Client: I have two sequences to discuss, and I'd like to learn what makes one design better than another. The target is a cyclic nucleotide-binding domain-containing protein from Butyrivibrio.

Target: MTDKHTVITNLKGYEDGQVVFNEGDDSCCMYDVQKGKVGIFLNYGTDKQKKIAEIGAGRVFGEMGMVEGLPRSATAVSLSEFTVLAVITWETLSLYFKAKPSRVVQIMQHTSDRLRVTTKANSGLRASVEQTIEKIENGCSREDASKLLRKALENVEQAFAENK

Starting binder, a 68-residue minibinder: QELEEAKERARRVWKRKREIIEIFIDAFAENDDDDDDDDEVEEAWKSLVKQFLRNQEAFEELIAAEDQ

Where on the target does the binder sit?

Consultant: On a mostly helical surface. The target's W90, L93, F97 and M108 give it greasy ground, while E68, E137 and E157 add negative charge and R126 and R142 positive charge. The binder offers two long helices joined by an acidic loop. The starting design has no reliable modelled position, so its own contacts can't be described. Every structure and effect we discuss is computed, and no experiment has confirmed any of it.

Client: Take the start as the parent. The first variant carries A58M and E61R, both on the binder's second helix. What should I expect?

Consultant: It is expected to bind about as well as the parent, so the parent stays. In the variant's model, M58 lightly meets the target's S112, L115 and R116, and R61 rests against T119. R61 also lies near the target's R126, and that like charge may offset what the new contacts offer.

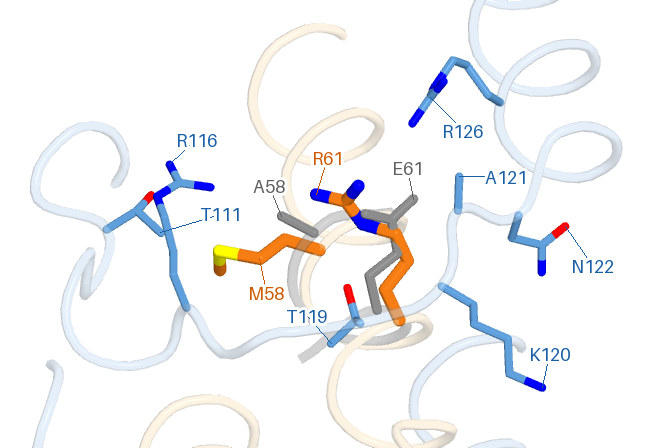
Close-up of A58M and E61R, with old side chains gray, new ones orange and the target's residues blue, including T119, N122 and R126. Dashes in these pictures mark polar contacts in a single prediction; the text counts only contacts that most of the models share.

Client: Next, V13R and W14L on the first helix, with W45Q on the second. The old contacts are still unknown, I take it?

Consultant: Yes, and so are the new ones. The prediction makes this variant a weaker binder, and the parent is kept. Two large aromatic side chains are gone and a charge replaces a valine, which may cost apolar contact, but no model shows which swap matters.

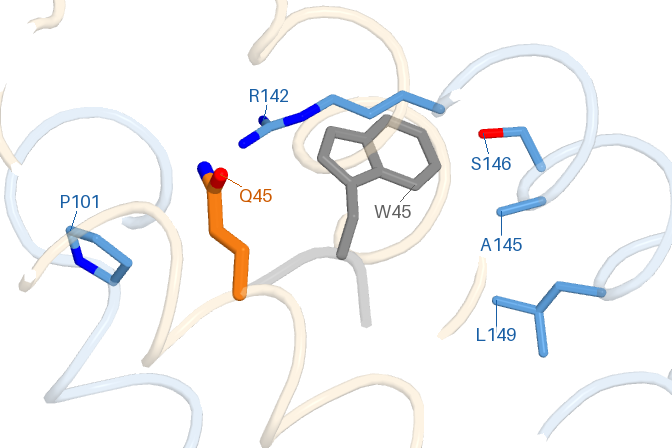
Close-up of W45Q near the target's P101, R142, A145, S146 and L149.

Client: Now four swaps: I25Y on helix one, D38E in the loop, and K46Y and E57D on helix two.

Consultant: Here the prediction shows no real change in binding, and the parent remains. Neither design has a dependable model, so the contacts can't explain the result. D38E and E57D do keep their negative charge, so those two are mild changes.

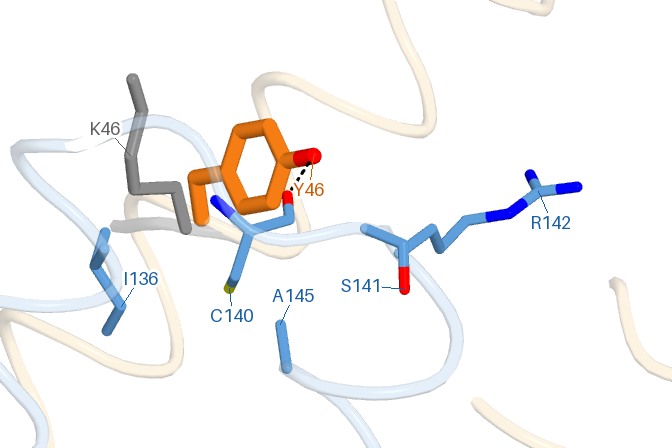
Close-up of K46Y near the target's I136, C140, S141, R142 and A145.

Client: And R18K on helix one with K46R and F52V on helix two? The first two keep their positive charge, and the third trims an aromatic ring to a small apolar side chain.

Consultant: This variant is expected to be a stronger binder, and it becomes the parent. It also has a usable model: K18 lies against the target's L153 and E157, R46 against I136, and V52 against L149. A positive side chain beside E157 makes sense, but the three swaps came together, so none can claim the gain.

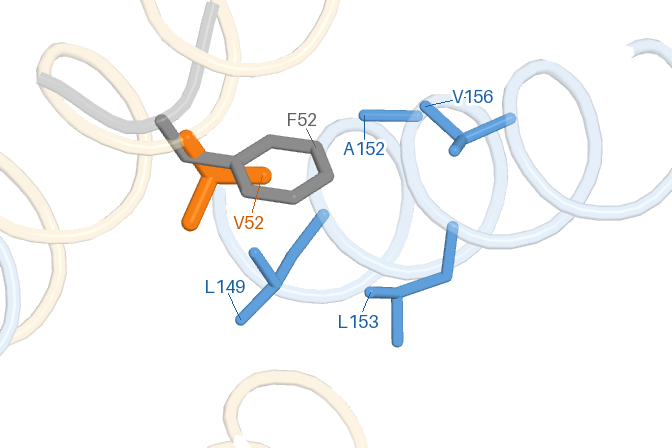
Close-up of F52V near the target's L149, A152, L153 and V156.

Client: So old contacts are now visible. The next variant has I20F, R46I and E57M. What do those residues touch in the parent?

Consultant: I20 sits among the target's W90, L93, F97 and M108. R46 rests on I136. E57 touches L125 and R126, with a salt bridge to R126 and a hydrogen bond to its backbone. With all three swapped, the variant is expected to be a weaker binder, and the parent holds. Its new contacts can't be read. One possible reason is that phenylalanine is too bulky for the space isoleucine fills, though the swaps aren't separated.

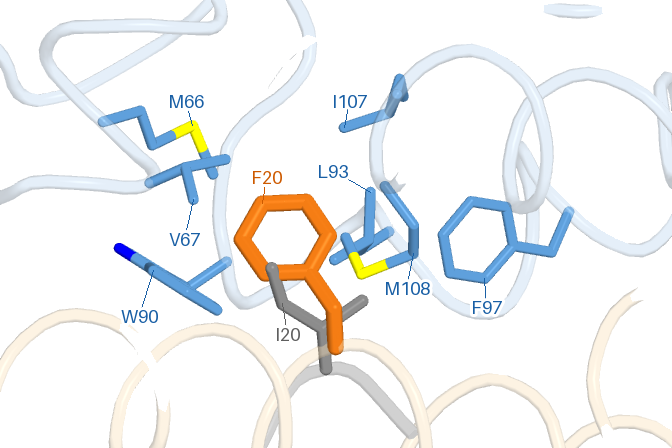
Close-up of I20F near the target's M66, V67, W90, L93, F97, I107 and M108.

Client: What about K50E with E60P? I see K50 against the target's I133, I136 and E137, with a salt bridge to E137, while E60 only grazes L125, N155 and A159.

Consultant: Weaker binding is predicted, and the parent is unchanged. The variant has no clear model to compare. E50 would bring negative charge towards the target's E137, and proline tends to disrupt a helix; either could contribute.

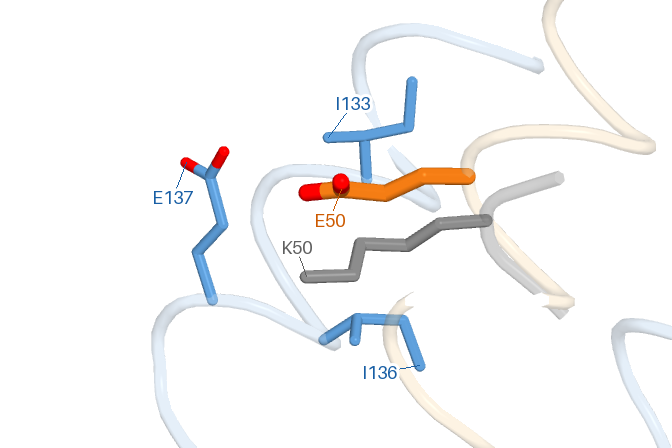
Close-up of K50E near the target's I133, I136 and E137.

Client: Then V13A, E19V, E60G and E61D. In the parent, V13 touches the target's V67 and E68, E19 touches W90, and E60 has its light contacts. E61 meets A121 and N122, and hydrogen-bonds to the backbone of N122.

Consultant: This one, too, comes out as a weaker binder, so we stay with the parent. The new contacts aren't resolved. Three of the four swaps shorten a side chain, which may give up reach, and glycine also loosens helices. The result belongs to the set, not to any one swap.

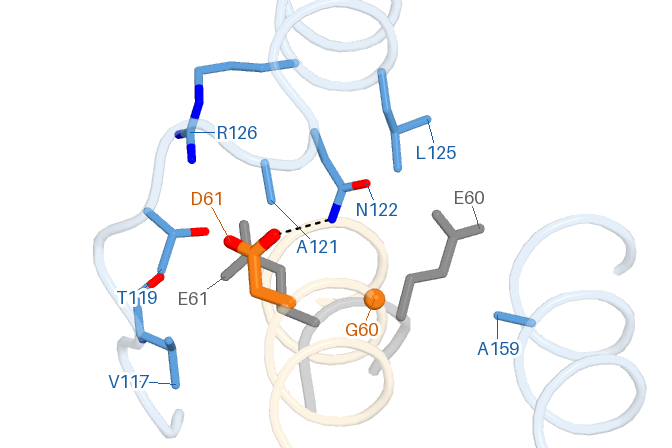
Close-up of E60G and E61D near the target's V117, T119, A121, N122, L125, R126 and A159.

Client: Now I20P, S47P, A58E and E60K. I20 has its greasy contacts, S47 touches the target's V105, A58 lightly meets L115 and T119, and E60 is as before.

Consultant: The variant is expected to be a much weaker binder, and the parent stands. No reliable new contacts are modelled. Two prolines inside helices are a plausible cause, since proline lacks the backbone hydrogen that helices use, but A58E and E60K could also matter.

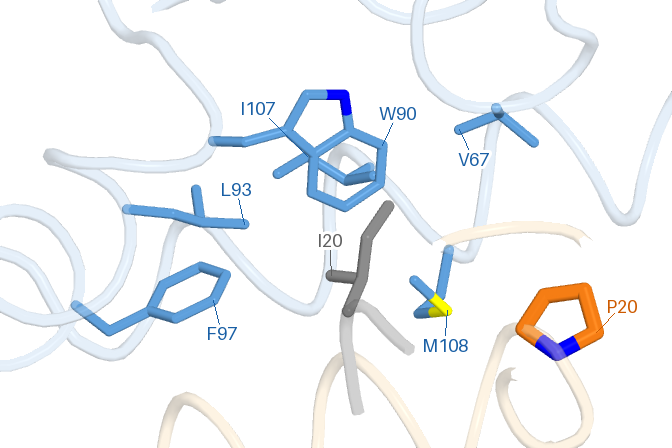
Close-up of I20P, laid onto the earlier design's pose, near the target's V67, W90, L93, F97, I107 and M108.

Client: A single swap this time: A44M, on helix two. A44 rests on the target's P101. Does a longer side chain change anything?

Consultant: Yes: weaker binding is predicted, and since the swap stands alone, the effect is its own. The parent is retained. M44 keeps P101 and adds S102, but elsewhere the binder's R9 loses its salt bridge with the target's E68, and F28 loses its packing on F97 and K98. The extra bulk may shift the binder slightly, costing more than it adds.

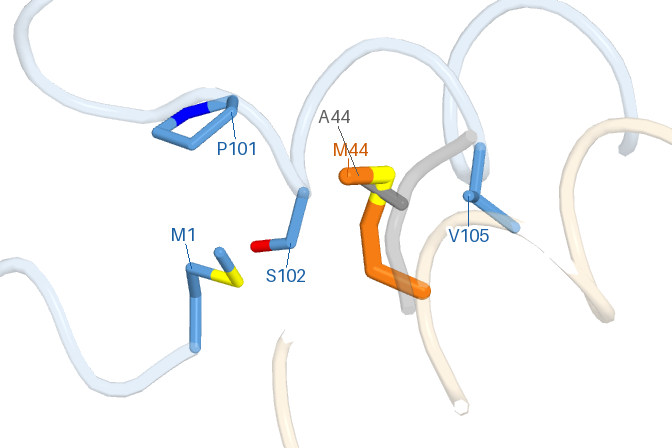
Close-up of A44M near the target's M1, P101, S102 and V105.

Client: Next come V13F, I20K, D36W and N55L. V13 touches V67 and E68, I20 sits in its apolar setting, D36 forms a salt bridge with the target's K4, and N55 hydrogen-bonds to S112.

Consultant: Much weaker binding is expected, and the parent stays in place. The variant's contacts are unclear. A charged lysine at 20 suits the apolar surface around W90 and L93 poorly, which is the likeliest reason, although four swaps share the result.

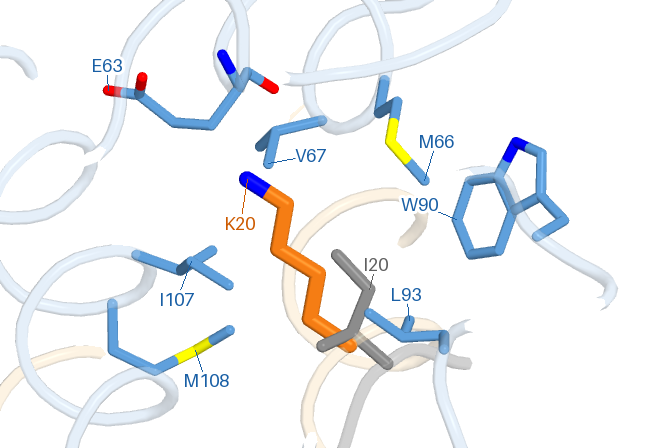
Close-up of I20K, laid onto the earlier design's pose, near the target's E63, M66, V67, W90, L93, I107 and M108.

Client: And E57L with E61T? That gives up E57's salt bridge with the target's R126 and E61's hydrogen bond to the backbone of N122.

Consultant: Even so, the pair is expected to be a stronger binder, and it becomes the new parent. L57 still packs on L125 and R126, while T61 lightly touches K120 and N122. Nearby, R46 gains contact with C140, but E42 loses its salt bridge with R142. Apolar contact at 57 may make up for the lost charge pairing; the two swaps aren't tested apart.

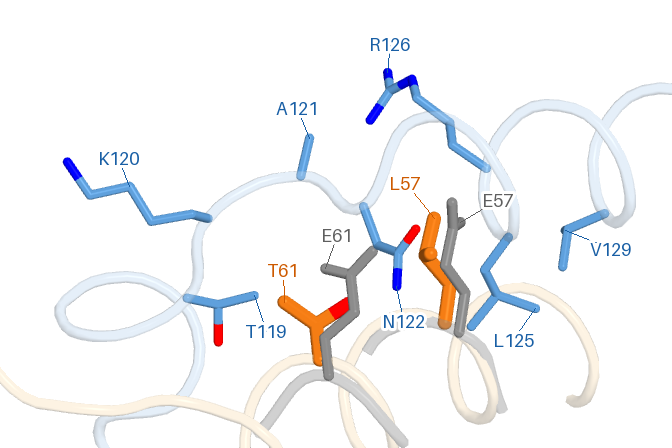
Close-up of E57L and E61T near the target's T119, K120, A121, N122, L125, R126 and V129.

Client: From this parent, W14M and A27T. W14 packs on the target's L153, V156 and F160 and hydrogen-bonds to E157; A27 rests on K98.

Consultant: The variant is expected to be a much weaker binder, and the parent is kept. M14 holds V156 and F160 but loses L153 and the hydrogen bond to E157. T27 keeps K98 and gains a hydrogen bond to S94. Losing the broad aromatic side chain at 14 is the likelier cause.

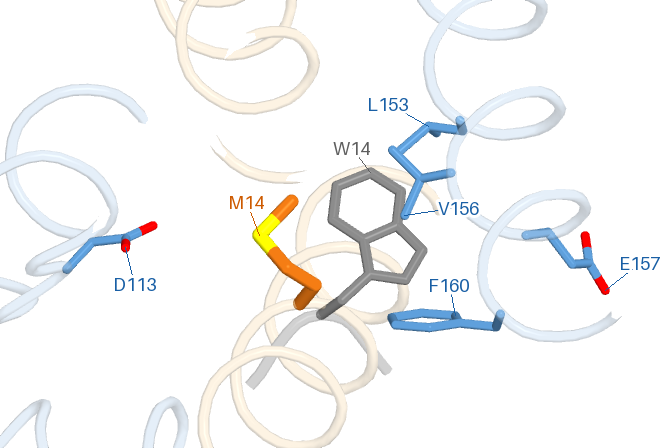
Close-up of W14M near the target's D113, L153, V156, E157 and F160.

Client: N55L comes back, now by itself. In this parent N55 only brushes the target's M108. How does it do?

Consultant: Alone, it is expected to make a stronger binder, and it is carried forward. L55 lightly meets M108, T111 and S112, and the binder's Q56 gains contact with A152. An apolar side chain probably suits M108 better than a polar one. The earlier, much weaker set with N55L also carried other swaps, so it doesn't contradict this.

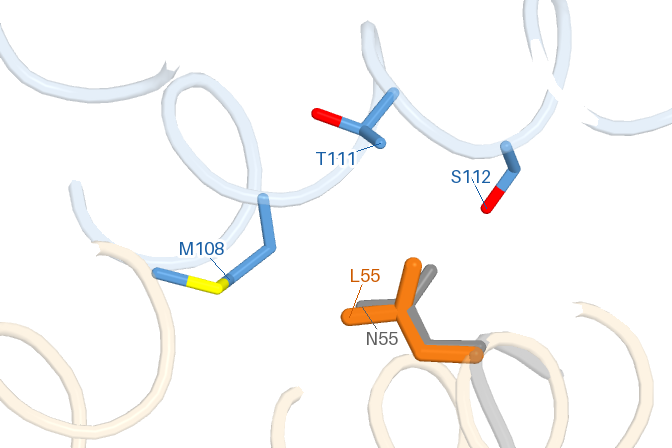
Close-up of N55L near the target's M108, T111 and S112.

Client: Then V49A and E60I. V49 packs on the target's I136, A145, L148 and L149, and E60 on L125 and A159.

Consultant: Together they are predicted to give a stronger binder, which becomes the parent. A49 keeps only A145, while I60 holds L125 and A159 and adds N155 and V156. Trading charge for an apolar side chain at 60 fits those neighbors, and may outweigh what 49 gives up, though the pair isn't separated.

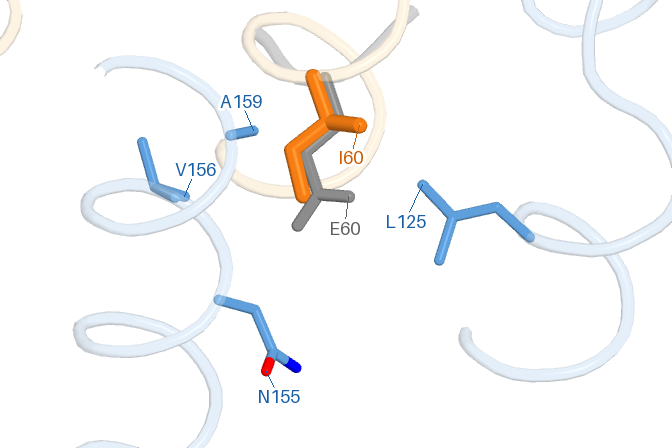
Close-up of E60I near the target's L125, N155, V156 and A159.

Client: Now A10V, F28T and L62S. A10 barely reaches L115 and F160. F28 packs on F97, K98 and P101, with its backbone hydrogen-bonded to the target's R142. L62 packs on L115.

Consultant: Much weaker binding is predicted, and the parent remains. V10 does pack on L115 and F160. T28 keeps only the backbone hydrogen bond, and S62 trades its packing for a hydrogen bond to the backbone of R116. The lost apolar contact at 28 and 62 is the probable reason, with no way to divide it between them.

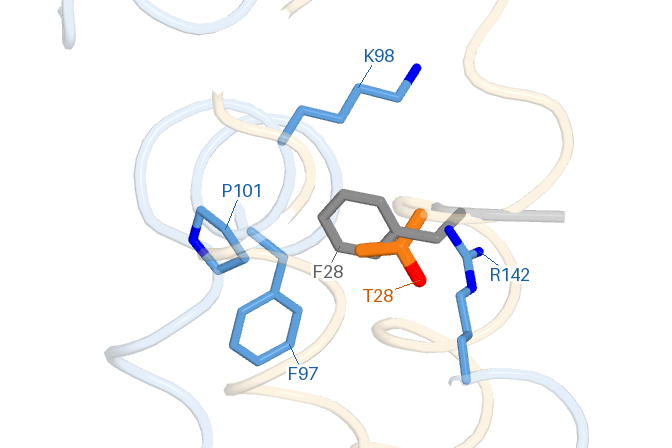
Close-up of F28T near the target's F97, K98, P101 and R142.

Client: And K17V, I20M, E22L and A58K? K17 packs on the target's V67 and M108 and hydrogen-bonds to the backbone of H110. I20 is surrounded by V67, W90, L93, F97, I107 and M108. E22 and A58 have no steady contact.

Consultant: This variant is expected to be a stronger binder, and it replaces the parent. V17 keeps M108, M20 gains M66 but drops F97 and I107, and L22 lightly touches L153. K58 packs on L115 and V117 and hydrogen-bonds to the backbone of S112 and L115. New contact from 22 and 58 may explain the gain, but the four swaps stand or fall together.

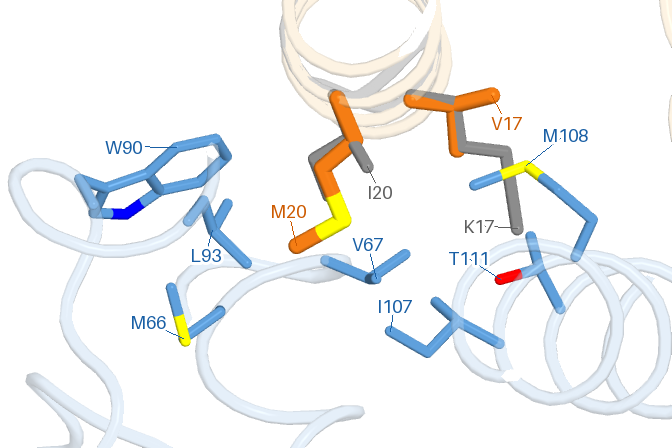
Close-up of K17V and I20M near the target's M66, V67, W90, L93, I107, M108 and T111.

Client: Which design comes out best overall?

Consultant: That last parent, which is expected to be a far stronger binder than the start and has a confident modelled interface.

Best design: QELEEAKERARRVWKRVKEMILIFIDAFAENDDDDDDDDEVEEAWRSLAKQVLRLQLKFITLIAAEDQ

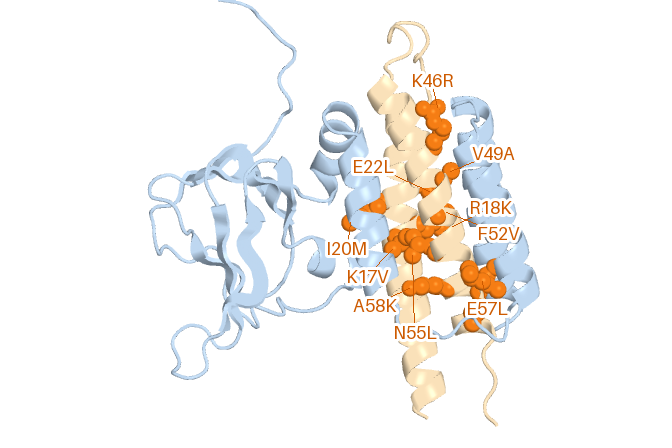
The whole final complex, with the target pale blue, the binder pale orange and the side chains that differ from the start shown as orange spheres.

Client: So what does this target want from a binder?

Consultant: The predictions favor apolar side chains over the target's greasy patches. On helix one, position 20 faces M66, V67, W90, L93 and M108: methionine is in the best design, while phenylalanine, proline and lysine all appear in weaker sets. W14 is worth keeping against L153, V156 and F160, since both sets that replace it are weaker, and F28 against F97, K98 and P101 looks valuable too.

On helix two, leucine at 55 is the clearest gain, because it is tested alone. Leucine at 57 and isoleucine at 60 look favorable near L125, but each arrives with a partner. Position 44 wants to stay small beside P101; methionine there is weaker on its own.

Charge helps where it has an opposite partner: lysine at 50 with the target's E137, and lysine at 18 with E157. Arginine at 46, by I136 and C140, and lysine at 58, by S112 and L115, also belong to favored sets. A salt bridge isn't sacred, though, as E57L shows.

What to avoid is proline within the helices, charge at position 20, and glutamate at 50 facing E137. Those warnings all come from combined swaps, so treat them as likely rather than settled.